# Fitting an antibody to a bacterial DUF4280 protein

How does an antibody grip a surface where arginine and lysine lie among prolines and other nonpolar residues? Charged groups need water or polar partners, while hydrocarbon surfaces favor close packing. This site on a bacterial DUF4280 domain-containing protein poses both demands to an antibody Fv. Nothing here was assayed: all structures and effects on binding are a model's predictions.

Target sequence: MGKNNEFVIDGATIKCSMGDKSASLKVTSNFSVYIKNKRVATALDCTNVNMMPPLVTFGTCKPYKAVPPPGCLCTFIPTGPWRGTYAKKTIGGKKVLIGSSYLICPRAAGKISITKTGQ

Starting antibody: VH: EVQLVQSGAEVKKPGASVKVSCKASGYTFTYYTIHWVRQAPGQGLEWIGGIDPLKGVAYYRRKFQGRVTMTADTSTSTVYMELSSLRSEDTAVYYCARNGDPYQPAAFYFYYWGQGTLVTVSS VL: DVQVTQSPSSLSASVGDRVTITCRSSQSITDDFGNNLLSWYLHKPGKAPQLLIYDASDRLSGVPDRFSGSGSGTDFTLTISSLQPEDFATYYCLQNLDGRYTFGQGTKVEIK

Predicted starting complex, target first:
Amino acid sequence: MGKNNEFVIDGATIKCSMGDKSASLKVTSNFSVYIKNKRVATALDCTNVNMMPPLVTFGTCKPYKAVPPPGCLCTFIPTGPWRGTYAKKTIGGKKVLIGSSYLICPRAAGKISITKTGQ
Amino acid sequence: EVQLVQSGAEVKKPGASVKVSCKASGYTFTYYTIHWVRQAPGQGLEWIGGIDPLKGVAYYRRKFQGRVTMTADTSTSTVYMELSSLRSEDTAVYYCARNGDPYQPAAFYFYYWGQGTLVTVSS
Amino acid sequence: DVQVTQSPSSLSASVGDRVTITCRSSQSITDDFGNNLLSWYLHKPGKAPQLLIYDASDRLSGVPDRFSGSGSGTDFTLTISSLQPEDFATYYCLQNLDGRYTFGQGTKVEIK
Repeated sequence: MGKNNEFVIDGATIKCSMGDKSASLKVTSNFSVYIKNKRVATALDCTNVNMMPPLVTFGTCKPYKAVPPPGCLCTFIPTGPWRGTYAKKTIGGKKVLIGSSYLICPRAAGKISITKTGQ
Repeated sequence: EVQLVQSGAEVKKPGASVKVSCKASGYTFTYYTIHWVRQAPGQGLEWIGGIDPLKGVAYYRRKFQGRVTMTADTSTSTVYMELSSLRSEDTAVYYCARNGDPYQPAAFYFYYWGQGTLVTVSS
Repeated sequence: DVQVTQSPSSLSASVGDRVTITCRSSQSITDDFGNNLLSWYLHKPGKAPQLLIYDASDRLSGVPDRFSGSGSGTDFTLTISSLQPEDFATYYCLQNLDGRYTFGQGTKVEIK
């Protein structure tokens, strides 16, 4: 079963291409639809409260690695909904995340990807 | 329209400093890092560094570490690059650049460029 | 810093020729997600550099299909299958591993 086509659930692992630590996705956009007893993630799970931890989310940001703290630390602020979502399924009008869904950090030119869907 | 407009040409003596400005418009200034790239006469392109204007934090190519300072002024949407202890080999056209728009293929690559600023270092 | 070496430094060619430019990095520039962090730019005097190829092989929308990129890891190639008059320019590869940038020294493509 290809991970890129799996639906993403609460507790999924996410990583920034410029970070040195993984983070977890917390689902807050959907309280009714579950897979494996976990809430299904949507494109609107895209604010700092959905990033665990919500601060310094991806650890040290690679381009700034030589800058002393706090300047080297991740300051990812989500700027829009997840992209690359599943086209044929919504939950309450919200697009559903799959393993190939992503966010972008324009300040570091980072791609935030799902490395484990939680399934 | 995204625009990056740079300050005018400069003539400097060796040992002096130069400060080049890049005024951004057409987008939310604090959302994007601004990079600086130069081209000396008869030479290729050379990346100098970049500044995150939200945090006011910059990072530099190693060869420029200690001679370059980048700053940002959010009230005027302007970044500055100051290069000190100038040498004749610092004669170049200096460009500011920004990555393309998010969720487009160019989002990870330099797409918007300033017009360039000629800095001449001569005795 | 990652070093990037282009070959050749210059070449002379005629319209219709096939042109091949190589770019070699001092270390792998493939990220943890498998992306090849190499792009190709065209630069003409008096104009800003223009992006042609990103992620080693992906052509930017509006770039003619005579331009193609290939390679992975440390070895990369830009090919122009049939050179046109507007293609006489200087070409640069650019690596951006870890958000730090290195241009190749450039390849000037001149009319024979």

Numbering runs sequentially along each chain, not by an antibody scheme. At the start, heavy-chain D52 forms a salt bridge with target R107, flanked by heavy-chain T33 and L54, and light-chain D98 pairs with target K62. Heavy-chain F108 rests on target I104, A109 and K111. Each round builds on, and is compared with, the best design so far.

## Around target R107 and K62

Does predicted binding rise after heavy-chain D52Q with light-chain D98W? No, it falls sharply. The aspartates pair with target R107 and K62, whereas the variant cannot be placed reliably on the target. Neither glutamine nor tryptophan is charged, so lost salt bridges are a plausible cause, though the substitutions cannot be judged separately.

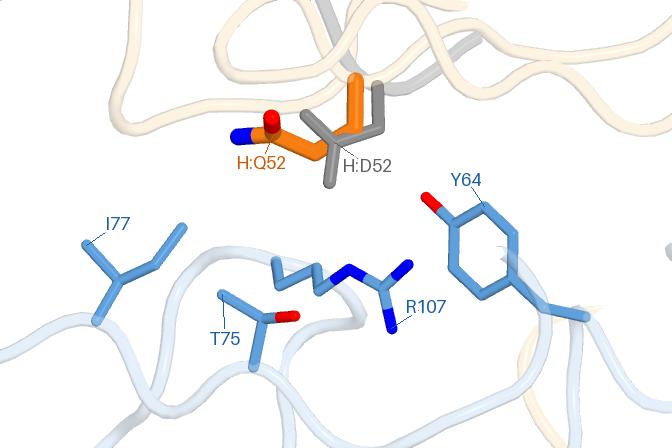
Heavy-chain D52Q near target Y64 and R107, with the old side chain gray, the new one orange and target residues blue. Dashes in these pictures mark polar contacts in a single prediction; some don't hold up in repeat predictions, and the text doesn't count them.

Is light-chain L97E/D98A likely to harm binding? Yes, it is predicted to be very harmful. Light-chain L97 has no lasting target contact, but D98 beside it pairs with target K62, and the variant has no dependable docking arrangement. Moving the negative charge one position along apparently does not replace that pairing.

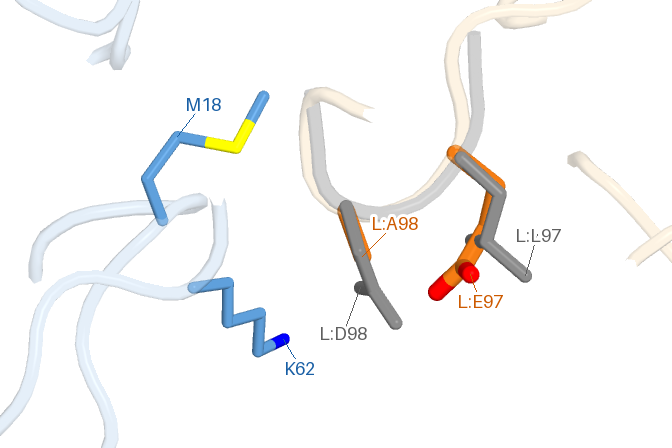
Light-chain L97E/D98A with target M18 and K62.

Which word fits predicted binding after heavy-chain Y31M with light-chain D98L: stronger or weaker? Much weaker. The tyrosine lies against target T79 and the aspartate against target K62, while the variant's placement is too uncertain to assign contacts. Leucine resembles aspartate in shape but lacks its charge, which may explain the loss. The starting design stays.

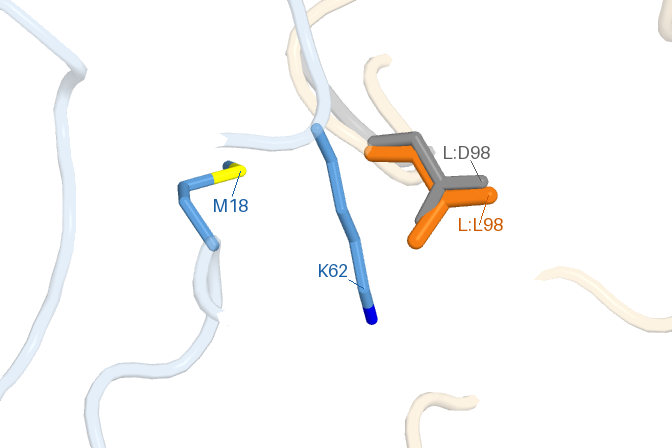
Light-chain D98L, laid onto the earlier design's pose, with target M18 and K62.

## The heavy-chain loops and light-chain CDR-L3

Say we introduce heavy-chain Y103I and light-chain G99Q: gain, loss, or no real change in binding? A predicted loss. The tyrosine's packing against target R83 gives way to a hydrogen bond from the isoleucine's backbone. Where glycine only grazes target M18 and P63, glutamine packs against them and target A108 and A109.

Elsewhere, heavy-chain K55 rearranges its hydrogen bonds, and heavy-chain T33 and light-chain D98 lose their packing on target R107 and K62, respectively. The added contacts may come at the expense of more useful ones.

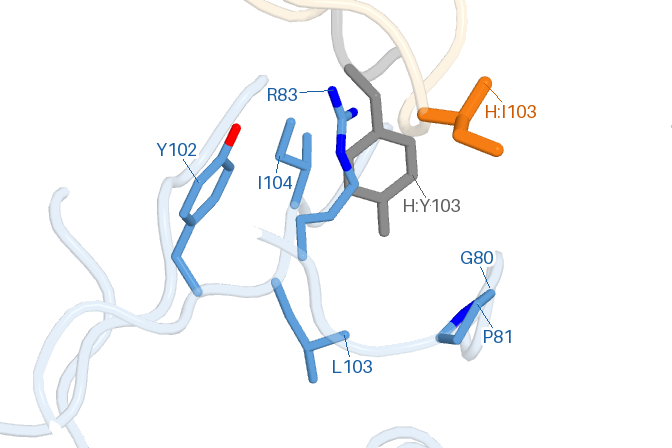
Heavy-chain Y103I with target P81, R83 and I104.

Can we expect binding to rise after heavy-chain Y31M/N99I? Yes, it is predicted to rise. Methionine meets target I77 where tyrosine meets target T79. The asparagine only brushes target A109, but isoleucine packs against target P106. Matching nonpolar side chains to nonpolar partners plausibly helps, although neither substitution can claim the gain alone. Both are carried forward.

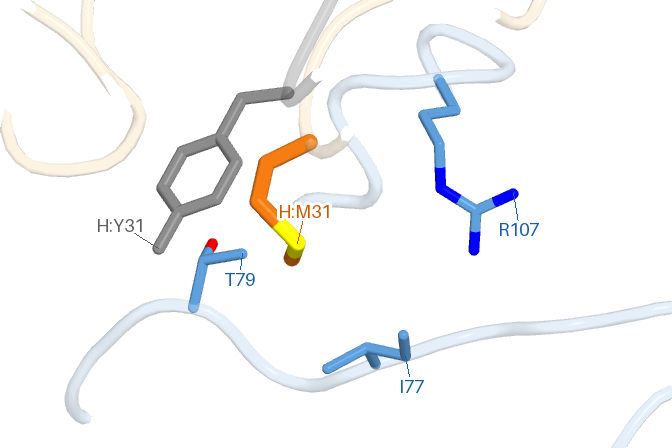
Heavy-chain Y31M with target I77, T79 and R107.

Is heavy-chain M31F/L54Q likely to be harmful to binding? Yes, severely so in the prediction. Phenylalanine contacts target T79 in place of methionine's partner, target I77. Glutamine keeps leucine's packing on target R107 and adds a hydrogen bond to it. These contacts do not explain so large a drop, but they show that an extra hydrogen bond guarantees nothing.

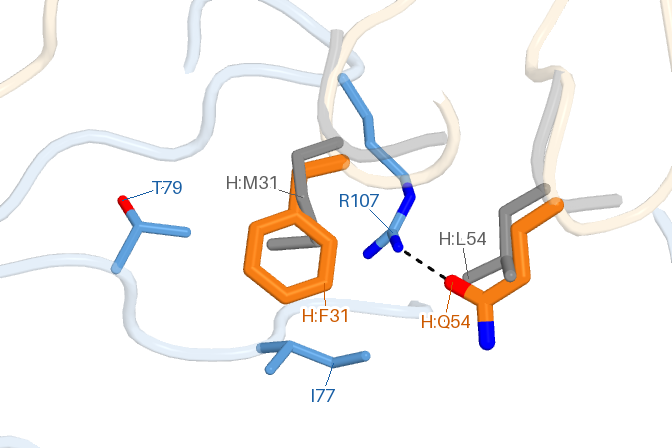
Heavy-chain M31F/L54Q with target I77, T79 and R107.

Stronger or weaker: which describes modelled binding with heavy-chain M31W and light-chain G99I? Far weaker. Methionine sits against target I77, and glycine skims target M18 and P63. With both enlarged, no convincing complex emerges. Crowding is one possible reason, and losing glycine's backbone freedom is another.

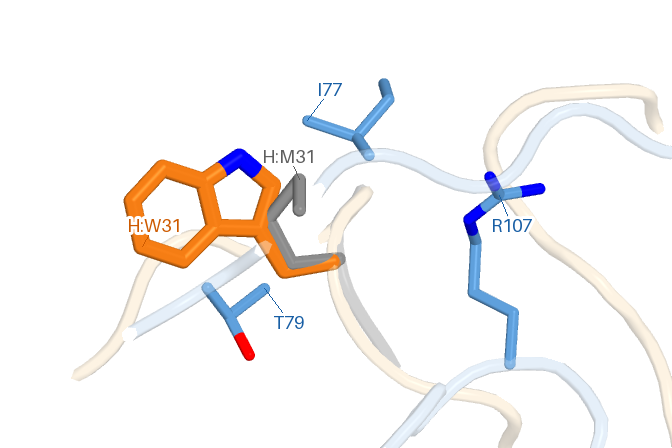
Heavy-chain M31W, superimposed on the earlier design's pose, with target I77, T79 and R107.

Suppose we make heavy-chain D52W/Q104G: does binding gain, lose, or hardly change? A large loss is predicted. The aspartate touches target Y64 and pairs with target R107, while the glutamine scarcely reaches target R83. The variant has no trustworthy placement. As in the first round, the arginine's acidic partner is removed, making that substitution the likelier cause.

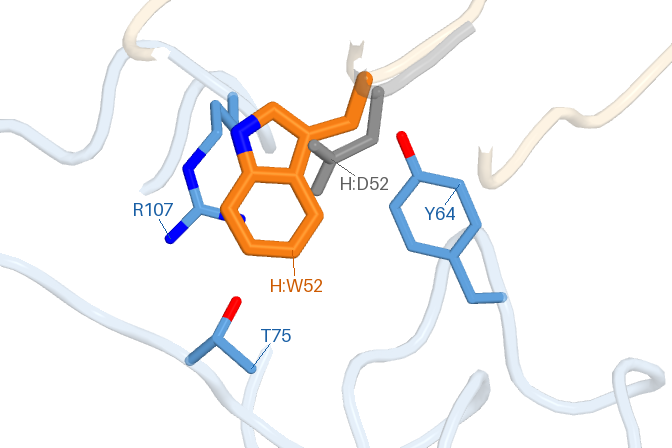
Heavy-chain D52W, laid onto the earlier design's pose, with target Y64, T75 and R107.

Does computed binding rise after heavy-chain K55A/P102D? No, it falls steeply. Lysine hydrogen-bonds to the backbone of target G71 and L73 and lies against target T75, whereas alanine holds no steady contact. Heavy-chain L54 also loses its packing on target R107.

The new aspartate keeps proline's contact with target I104 and hydrogen-bonds with target T79, G80 and R83. Those bonds may not repay the loss of lysine's reach, the loss of proline's rigidity, or the cost of stripping water from a charge.

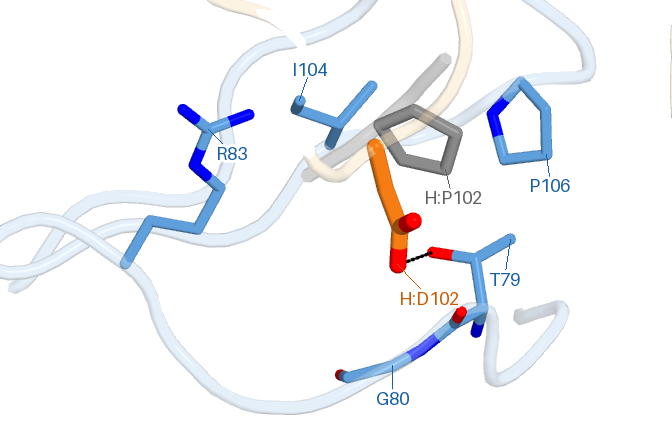
Heavy-chain P102D with target T79, G80, R83 and I104.

Is heavy-chain Y32I/Y59M likely to hurt binding? No, it is predicted to be roughly neutral. Isoleucine takes over the packing on target P106, and methionine that on target P63 and Y64. Heavy-chain T33 gains a hydrogen bond between its backbone and that of target P106. Nonpolar coverage seems sufficient here without aromatic rings, but the pair offers no clear advantage and is not kept.

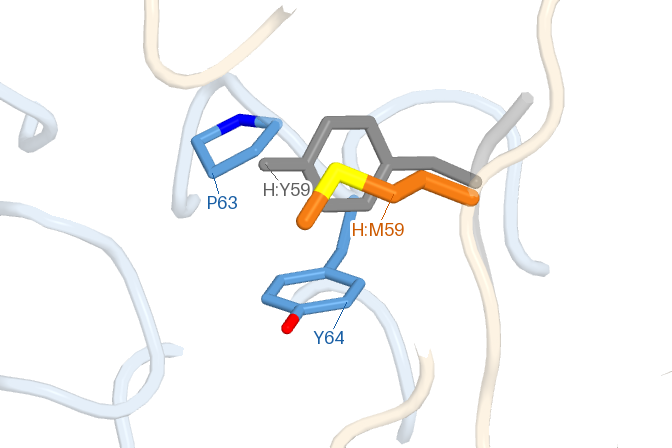
Heavy-chain Y59M with target P63 and Y64.

Which word suits the heavy-chain M31Y/A107P variant's expected binding: stronger or weaker? Weaker. Tyrosine retains methionine's contact with target I77 and adds target T79, while proline, like alanine, rests on target I104. The backbone of heavy-chain T30 also gains a hydrogen bond to target R107. The contacts leave the decline unexplained, though proline could strain its loop.

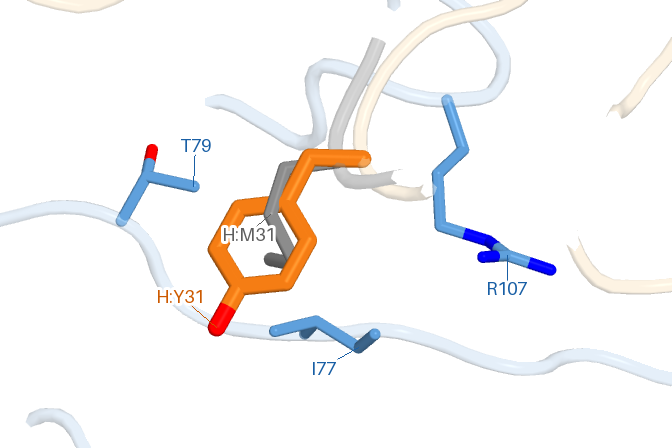
Heavy-chain M31Y with target I77, T79 and R107.

## The target's P106–A109 stretch and its surroundings

Say we engineer in heavy-chain I99F and light-chain N96G: gain, loss, or no real change in binding? A predicted gain. Phenylalanine preserves isoleucine's packing on target P106 and extends to target A109. Glycine gives up asparagine's marginal contact with target M18, and heavy-chain D52 no longer packs against target Y64.

The broader ring plausibly covers this nonpolar patch better, although the glycine may contribute too. Both substitutions join the best design so far, in which heavy-chain M31 now lies against target T79.

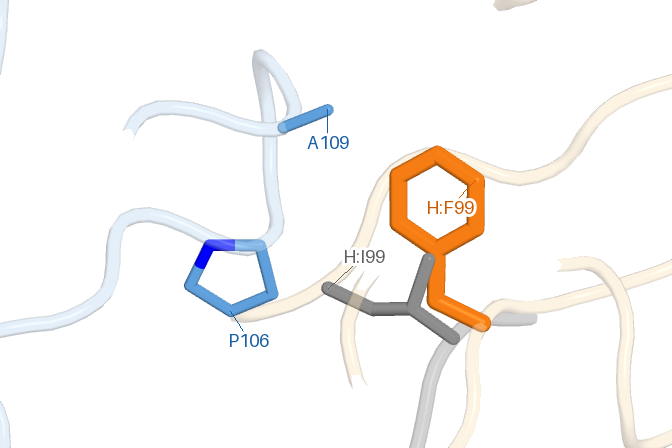
Heavy-chain I99F with target P106 and A109.

Does modelled binding rise after heavy-chain K55A with light-chain F33D? No, it falls. Alanine again forfeits lysine's hydrogen bonds to the target backbone. Phenylalanine spreads over target K15, C16, S17 and S113, whereas aspartate makes only a salt bridge with target K15. Heavy-chain V57 picks up target G71, but heavy-chain L54 and F99 lose their packing on target R107 and P106, respectively. The new charge pair apparently cannot offset these losses.

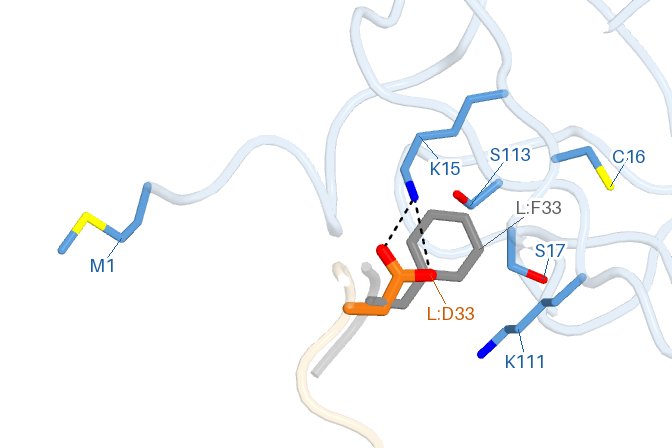
Light-chain F33D with target K15, C16, S17 and S113.

Is heavy-chain M31F/T33Q likely to damage binding? Yes, the predicted harm is large. Phenylalanine touches target T79 as methionine does. Glutamine keeps threonine's packing on target R107 and the hydrogen bond to its backbone, and also bonds to target Y64. Heavy-chain D52 regains target Y64, but heavy-chain F99 loses target P106. The larger side chains may disturb neighboring packing, though the contacts hardly account for the size of the drop.

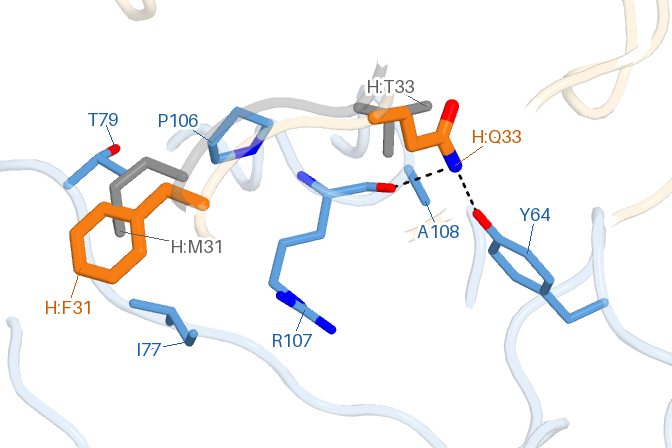
Heavy-chain M31F/T33Q with target Y64, T79, P106 and R107.

Is stronger or weaker the word for predicted binding with heavy-chain T30W/D52Y? Weaker, by a wide margin. Threonine only just reaches target R107, while aspartate forms the salt bridge with it. The variant cannot be docked with confidence. Tyrosine offers bulk without negative charge, which fits the other losses at this position, although tryptophan may share the blame.

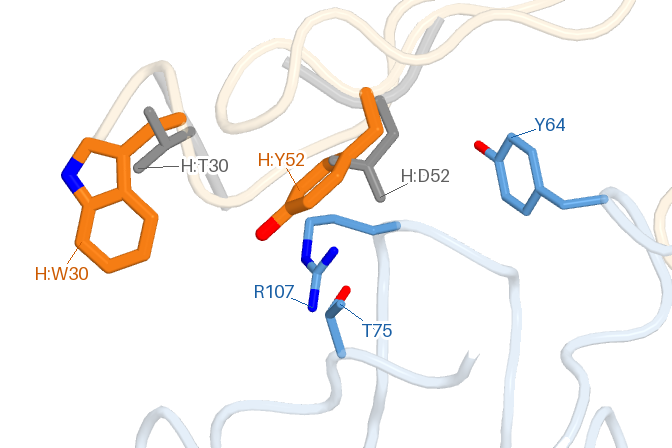
Heavy-chain T30W/D52Y, overlaid on the earlier design's pose, with target Y64, T75 and R107.

## The whole interface

The best design overall comes from the twelfth round. It carries heavy-chain Y31M/N99F and light-chain N96G, is predicted to bind better than the start, and has a confidently modelled interface.

Final antibody: VH: EVQLVQSGAEVKKPGASVKVSCKASGYTFTMYTIHWVRQAPGQGLEWIGGIDPLKGVAYYRRKFQGRVTMTADTSTSTVYMELSSLRSEDTAVYYCARFGDPYQPAAFYFYYWGQGTLVTVSS VL: DVQVTQSPSSLSASVGDRVTITCRSSQSITDDFGNNLLSWYLHKPGKAPQLLIYDASDRLSGVPDRFSGSGSGTDFTLTISSLQPEDFATYYCLQGLDGRYTFGQGTKVEIK

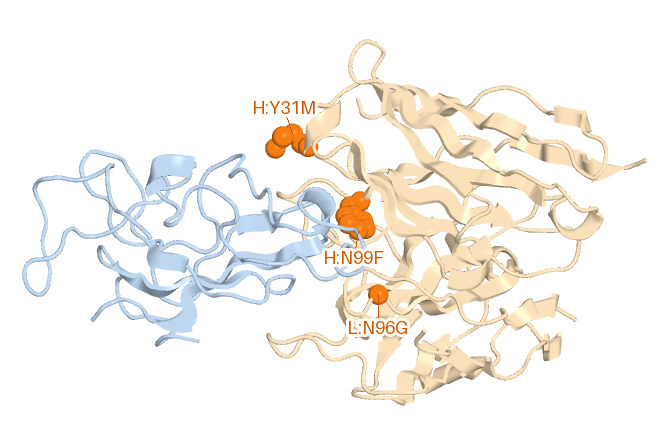
The final complex, with the target pale blue, the binder pale orange and side chains that differ from the start as orange spheres.

The predictions favor acidic partners for the target's basic loop residues: heavy-chain D52 for target R107, and light-chain D98, joined in the final design by light-chain D32, for target K62. Every variant replacing heavy-chain D52 or light-chain D98 loses a reliable placement. Nearby, the favored design keeps heavy-chain T33 and L54 against target R107, and heavy-chain K55 reaching the backbone of target G71 and L73.

Around these polar anchors, the predictions favor nonpolar packing: heavy-chain F99 over target P106 and A109, light-chain F33 across target K15–S17, and flexible methionine at heavy-chain position 31. Heavy-chain F108 also packs broadly but is never varied, and heavy-chain positions 32 and 59 tolerate isoleucine and methionine together.

The predictions argue against removing the anchoring charges, putting aromatic rings at heavy-chain position 31, enlarging light-chain G99, or trading established contacts for new polar ones. Because every round changes two residues, each of these single-position preferences remains an inference.